The target is the helix-turn-helix conjugative transposon-like domain-containing protein of Paenibacillus sonchi.

Target sequence: METKNDTAAITDREFVELLHAAKQQQPEAILKIIGLFQEDIEAVSQRIRIPREDAVSHIVTELLKTHHE

Starting antibody Fv, numbered sequentially along each chain: VH: QVQLVQSGAEVKKPGASVKVSCKASGYTFTSQNMHWVRQAPGQGLEWMGETDGDGSETTYNEKFKGKATMTRDTSTSTAYMELSSLRSEDTAVYYCTILVRSIFALGYWGQGTLVTVSS VL: DIVMTQTPLSLSVTPGQPASISCRSSQSVLLTRLLTLLEWYLQKPGQSPKLLIYKASNRFSGVPDRFSGSGSGTDFTLKISRVEAEDVGVYYCFQNNQPPLTFGQGTKLEIK

Every structure and binding outcome here is a computer prediction, not a measurement.

Q: What happens if VH takes S to P at position 102 and F to N at position 104, and VL takes N to D at position 97?

A: The variant is predicted to bind worse and cannot be placed reliably. In the parent sequence, VH F104 lies against target V44, I48, I50 and H58, while the other two residues only graze the target. A small amide probably suits that greasy patch poorly.

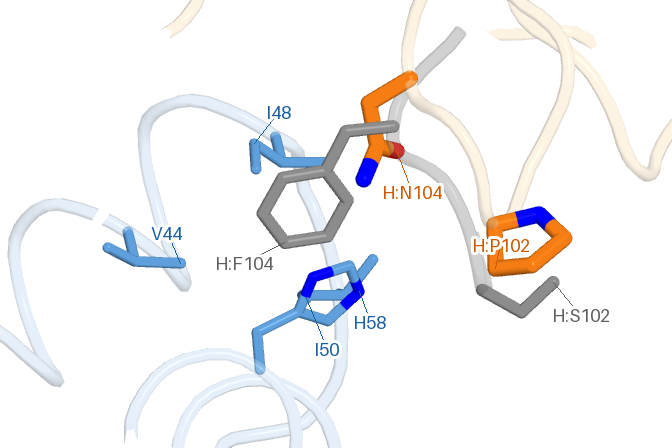
VH F to N at 104 and S to P at 102 beside target V44, I48, I50 and H58, with old side chains gray, new ones orange and the target blue. The close-ups each come from a single predicted structure, whose polar contacts are dashed; the text goes by what most predictions agree on, which may be fewer bonds.

Q: How about L to Y at VH position 99, with L to K at position 35 and K to L at position 55 in VL?

A: Predicted binding is worse, with no dependable pose. VH L99 rests on target I48, and VL L35 on target E62. VL K55 hydrogen-bonds to target H58 and forms a salt bridge with E62, neither of which a leucine side chain can do.

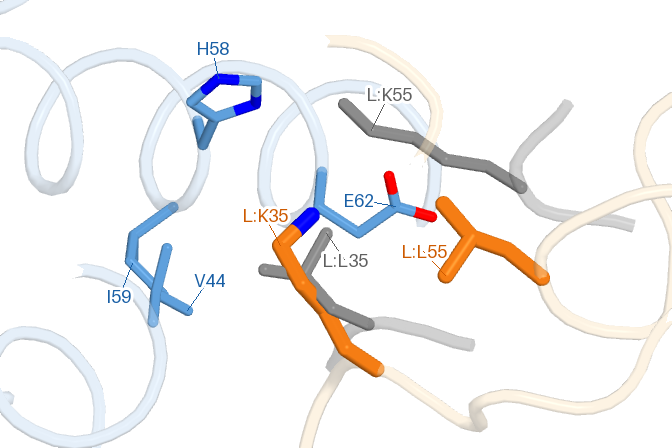
VL L to K at 35 and K to L at 55, with target V44, H58, I59 and E62.

Q: Suppose we try F to Q at VH position 104, plus T to F at position 32 and K to Y at position 55 in VL?

A: This is predicted to bind worse, and its placement is uncertain. The swaps put a polar group at the hydrophobic patch, a bulky ring where VL T32 meets target D40, and a neutral residue opposite target E62. Any of these could be responsible.

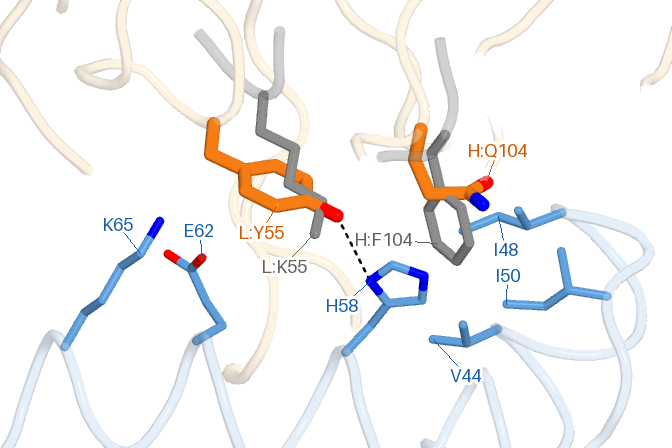
VH F to Q at 104 and VL K to Y at 55, with target V44, I48, I50, H58, E62 and K65.

Q: What comes of F to I at VH position 104, with Q to G at position 98 and P to W at position 99 in VL?

A: The design is predicted to bind far better and becomes the parent sequence. VL P99 only brushed target R47, whereas W99 lies against R47 and R49, and its broad ring suits flat arginine groups. VL G98 remains peripheral. VH I104 keeps target I48 and H58 but gives up V44 and I50, while VL L35 and L31 pick up target V44 and I48, respectively. The tryptophan is a plausible contributor, though no swap is tested alone.

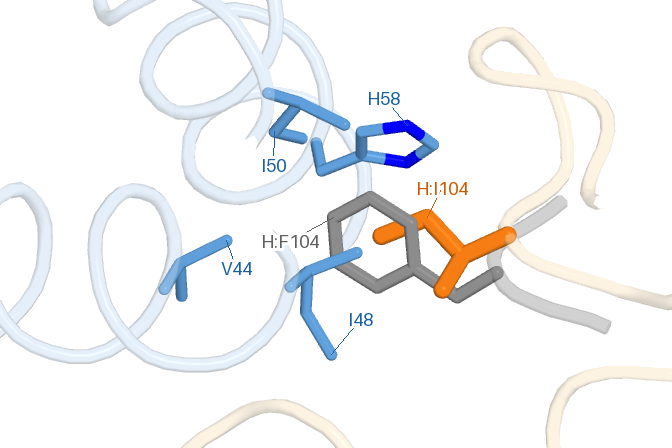
VH F to I at 104, with target V44, I48, I50 and H58.

Q: And I to G at VH position 103, together with L to F at VL position 35?

A: Binding is predicted to be far worse, and no clear pose emerges. VL L35 sits among target V44, H58 and E62, where a ring may be too large. VH I103 hardly reaches the target, but glycine could loosen its loop.

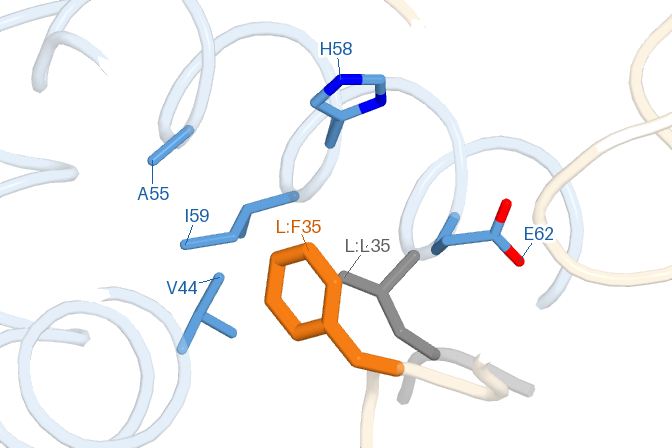
VL L to F at 35, with target V44, A55, H58, I59 and E62.

Q: What if this round brings S to N at VH position 102, and R to N at position 33 and N to Y at position 96 in VL?

A: We get a design predicted to bind worse. VL position 33 loses its salt bridge to target D40. VL Y96 touches target I48 but gives up the hydrogen bonds to R47, apparently a poor trade. VH position 102 stays at the fringe.

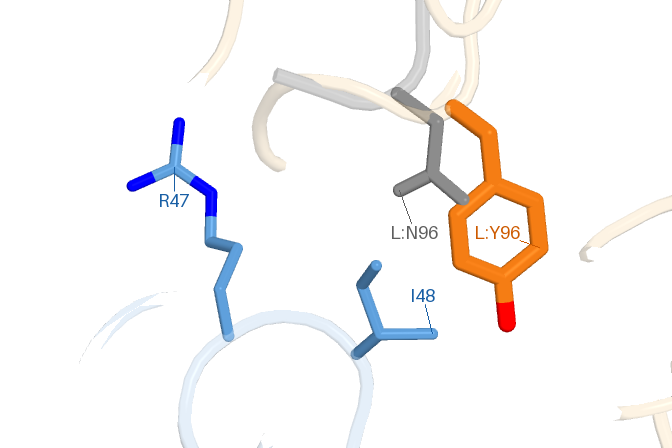
VL N to Y at 96, with target R47 and I48.

Q: Where do D to S at VH position 52 and N to A at VL position 97 take us?

A: The pair is predicted to bind better and joins the parent sequence. VH S52 touches target R49 as aspartate did, and VL A97 keeps a backbone hydrogen bond to target R47, which needs no polar side chain. VH I104 now reaches target I50, but the contacts explain little of the gain.

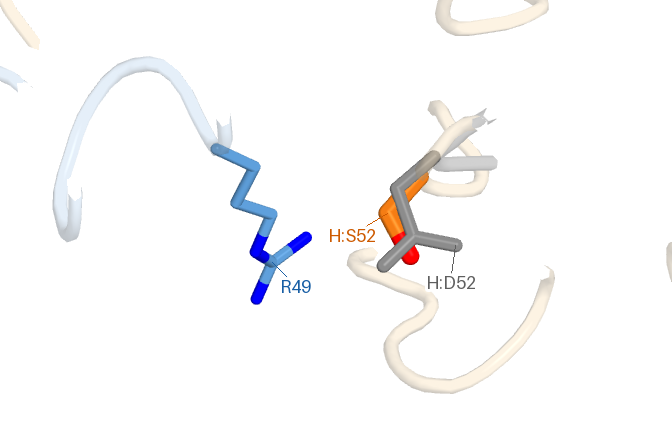
VH D to S at 52, with target R49.

Q: Now consider E to W at VH position 57, with N to Q at positions 58 and 96 in VL. What follows?

A: The combination is predicted to bind far worse. VH W57 still lies against target R49 but cannot form glutamate's salt bridge. VL Q96 loses the hydrogen bonds to target R47, suggesting that amide length matters. VL position 58 skims target K65 either way.

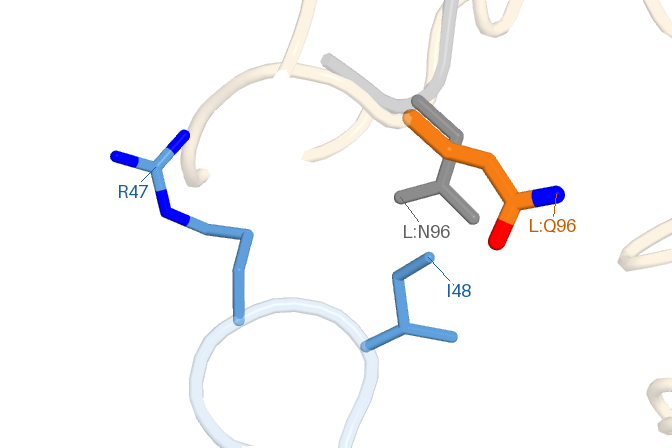
VL N to Q at 96, with target R47 and I48.

Q: What about R to Y at VH position 101, plus G to A at position 98 and W to N at position 99 in VL?

A: The prediction is for worse binding. VH Y101 preserves the packing on target I50, P51 and D54, but the salt bridge to D54 goes. VL N99 offers a hydrogen bond to target R47 in place of a ring against both arginines. VL A98 changes little.

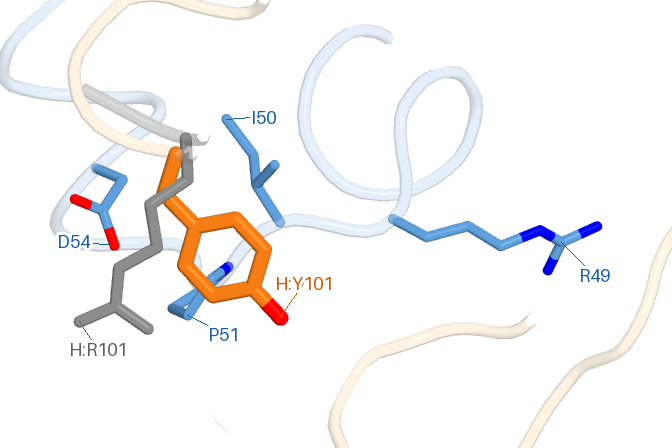
VH R to Y at 101, with target R49, I50, P51 and D54.

Q: How does VL respond to T to P at position 32, L to Q at position 34 and L to I at position 35?

A: The design is predicted to bind better, so the parent sequence takes all three swaps. VL P32 loses threonine's hydrogen bond to target D40 and rests on D40 and A43. VL Q34 supplies a new hydrogen bond to D40 while still touching target I59 and L63, so it seems suited to this partly polar, partly greasy spot. VL I35 keeps leucine's partners.

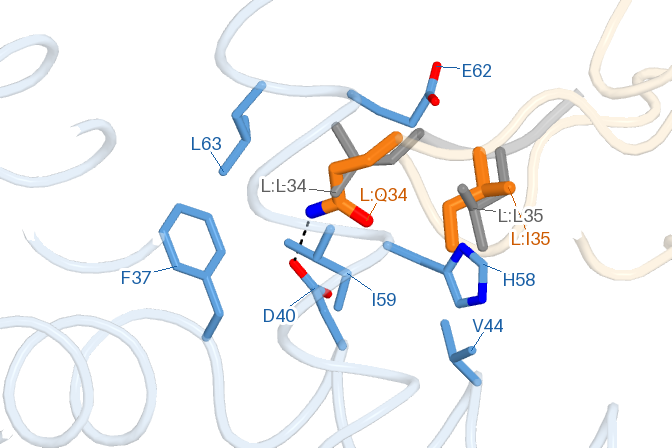
VL L to Q at 34 and L to I at 35, with target F37, D40, V44, H58, I59, E62 and L63.

Q: What if VH takes E to Q at position 50, R to T at position 101 and I to K at position 104?

A: Far worse binding is predicted, without a trustworthy pose. The swaps remove the charges that pair VH E50 with target R47 and VH R101 with target D54. They also put a charge beside hydrophobic target I48, which is probably costly.

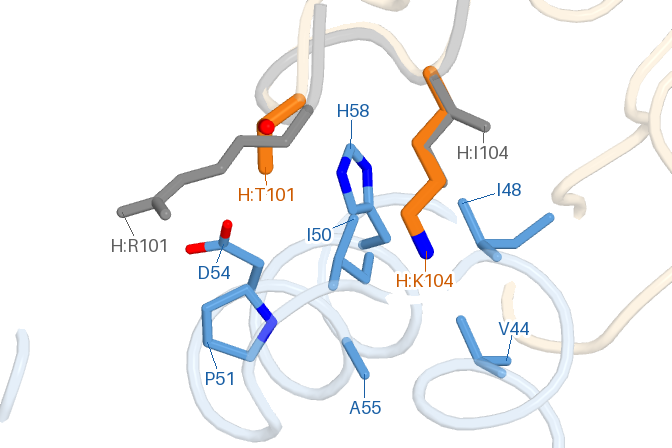
VH R to T at 101 and I to K at 104, laid onto the parent sequence's pose, with target V44, I48, I50, P51, D54, A55 and H58.

Q: How do T to L at position 59 and R to A at position 101 in VH fare alongside P to Y at VL position 32?

A: They are predicted to bind far worse. VH L59 cannot make threonine's hydrogen bond to target R49, and VH A101 loses target P51 and D54. VL Y32 moves off target D40 toward V44 and R47. VH E50 and VL W99 also lose their arginine partners, suggesting a wider disturbance.

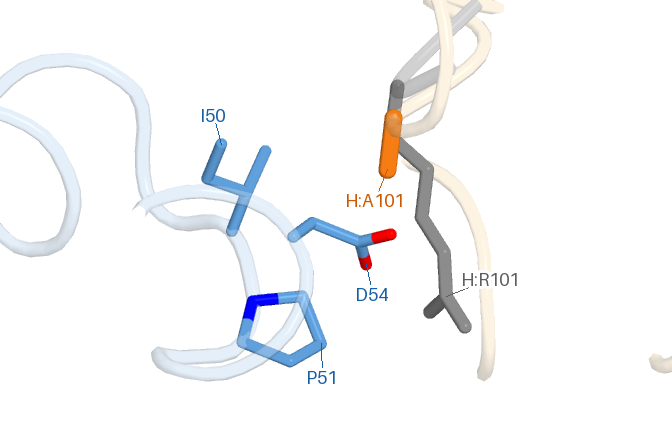
VH R to A at 101, with target I50, P51 and D54.

Q: What is the effect of I to V at VH position 104 and L to V at VL position 101?

A: The variant is predicted to bind far worse. VH V104 still touches target I48 and H58, and VL position 101 loses only a glancing contact with target R47. Elsewhere, however, the VH E50 salt bridge and the VL Q34 hydrogen bond disappear. The smaller side chains may let the interface shift.

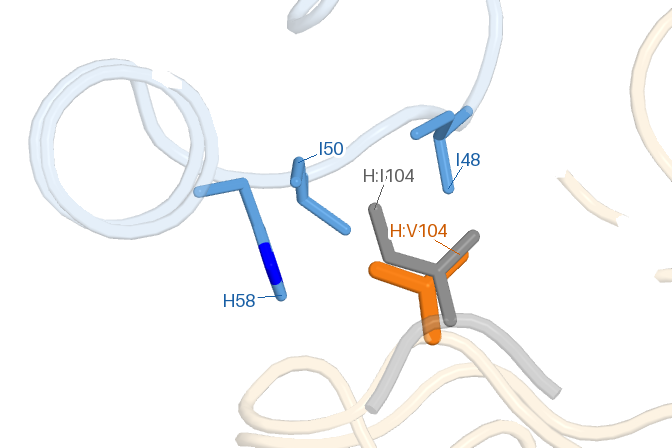
VH I to V at 104, with target I48, I50 and H58.

Q: And in VL, Q to N at position 34 with L to W at position 101?

A: Predicted binding is far worse, and the pose is unresolved. Asparagine may be too short to span target D40, I59 and L63 as VL Q34 does. Tryptophan could also crowd the space near target R47.

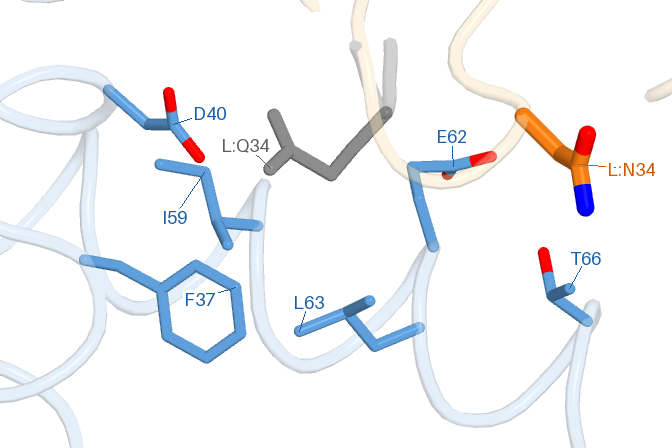
VL Q to N at 34, laid onto the parent sequence's pose, with target F37, D40, I59, E62, L63 and T66.

Q: What results from L to M at position 99 and R to A at position 101 in VH, with W to Q at VL position 99?

A: This design is predicted to bind far worse. VH A101 lacks the salt bridge to target D54, VH M99 loses a faint contact with target I48, and VL Q99 holds neither arginine. VH N33, E50 and S52 also lose their contacts along target R47 to R49, which the extra packing by VL R33 evidently fails to offset.

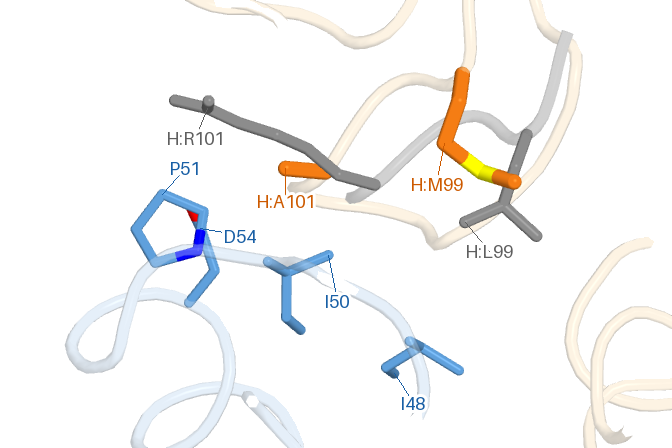
VH R to A at 101 and L to M at 99, with target I48, I50, P51 and D54.

The best design carries the swaps from rounds 4, 7 and 10. It is predicted to bind far better than the start, with a confidently modelled interface.

Final sequence: VH: QVQLVQSGAEVKKPGASVKVSCKASGYTFTSQNMHWVRQAPGQGLEWMGETSGDGSETTYNEKFKGKATMTRDTSTSTAYMELSSLRSEDTAVYYCTILVRSIIALGYWGQGTLVTVSS VL: DIVMTQTPLSLSVTPGQPASISCRSSQSVLLPRQITLLEWYLQKPGQSPKLLIYKASNRFSGVPDRFSGSGSGTDFTLKISRVEAEDVGVYYCFQNAGWPLTFGQGTKLEIK

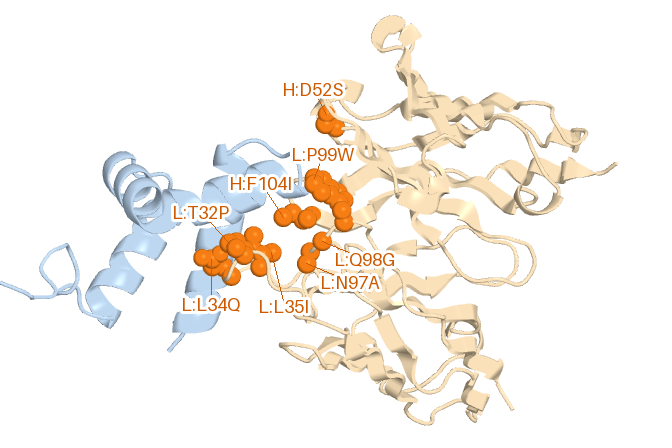
The whole final complex, with the target pale blue, the binder pale orange and side chains that differ from the start as orange spheres.

What does this target want? Since the swaps come in groups, each preference is an inference. The predictions favor surrounding target R47 and R49 with acids at VH positions 50 and 57, hydrogen bonds from VH T59 and VL N96, and tryptophan at VL position 99. They favor positive charges opposite the target's acids: VH R101 for D54, VL R33 for D40 and VL K55 for E62.

Around target V44, I48 and H58, they favor medium aliphatic side chains such as VH I104, VL L31 and VL I35, with VL Q34 reaching from D40 to the hydrophobic I59 and L63. They disfavor removing salt bridges, placing polar residues or the smaller valine at VH position 104, putting aromatic rings at VL positions 32 or 35, and changing amide length at VL positions 34 or 96.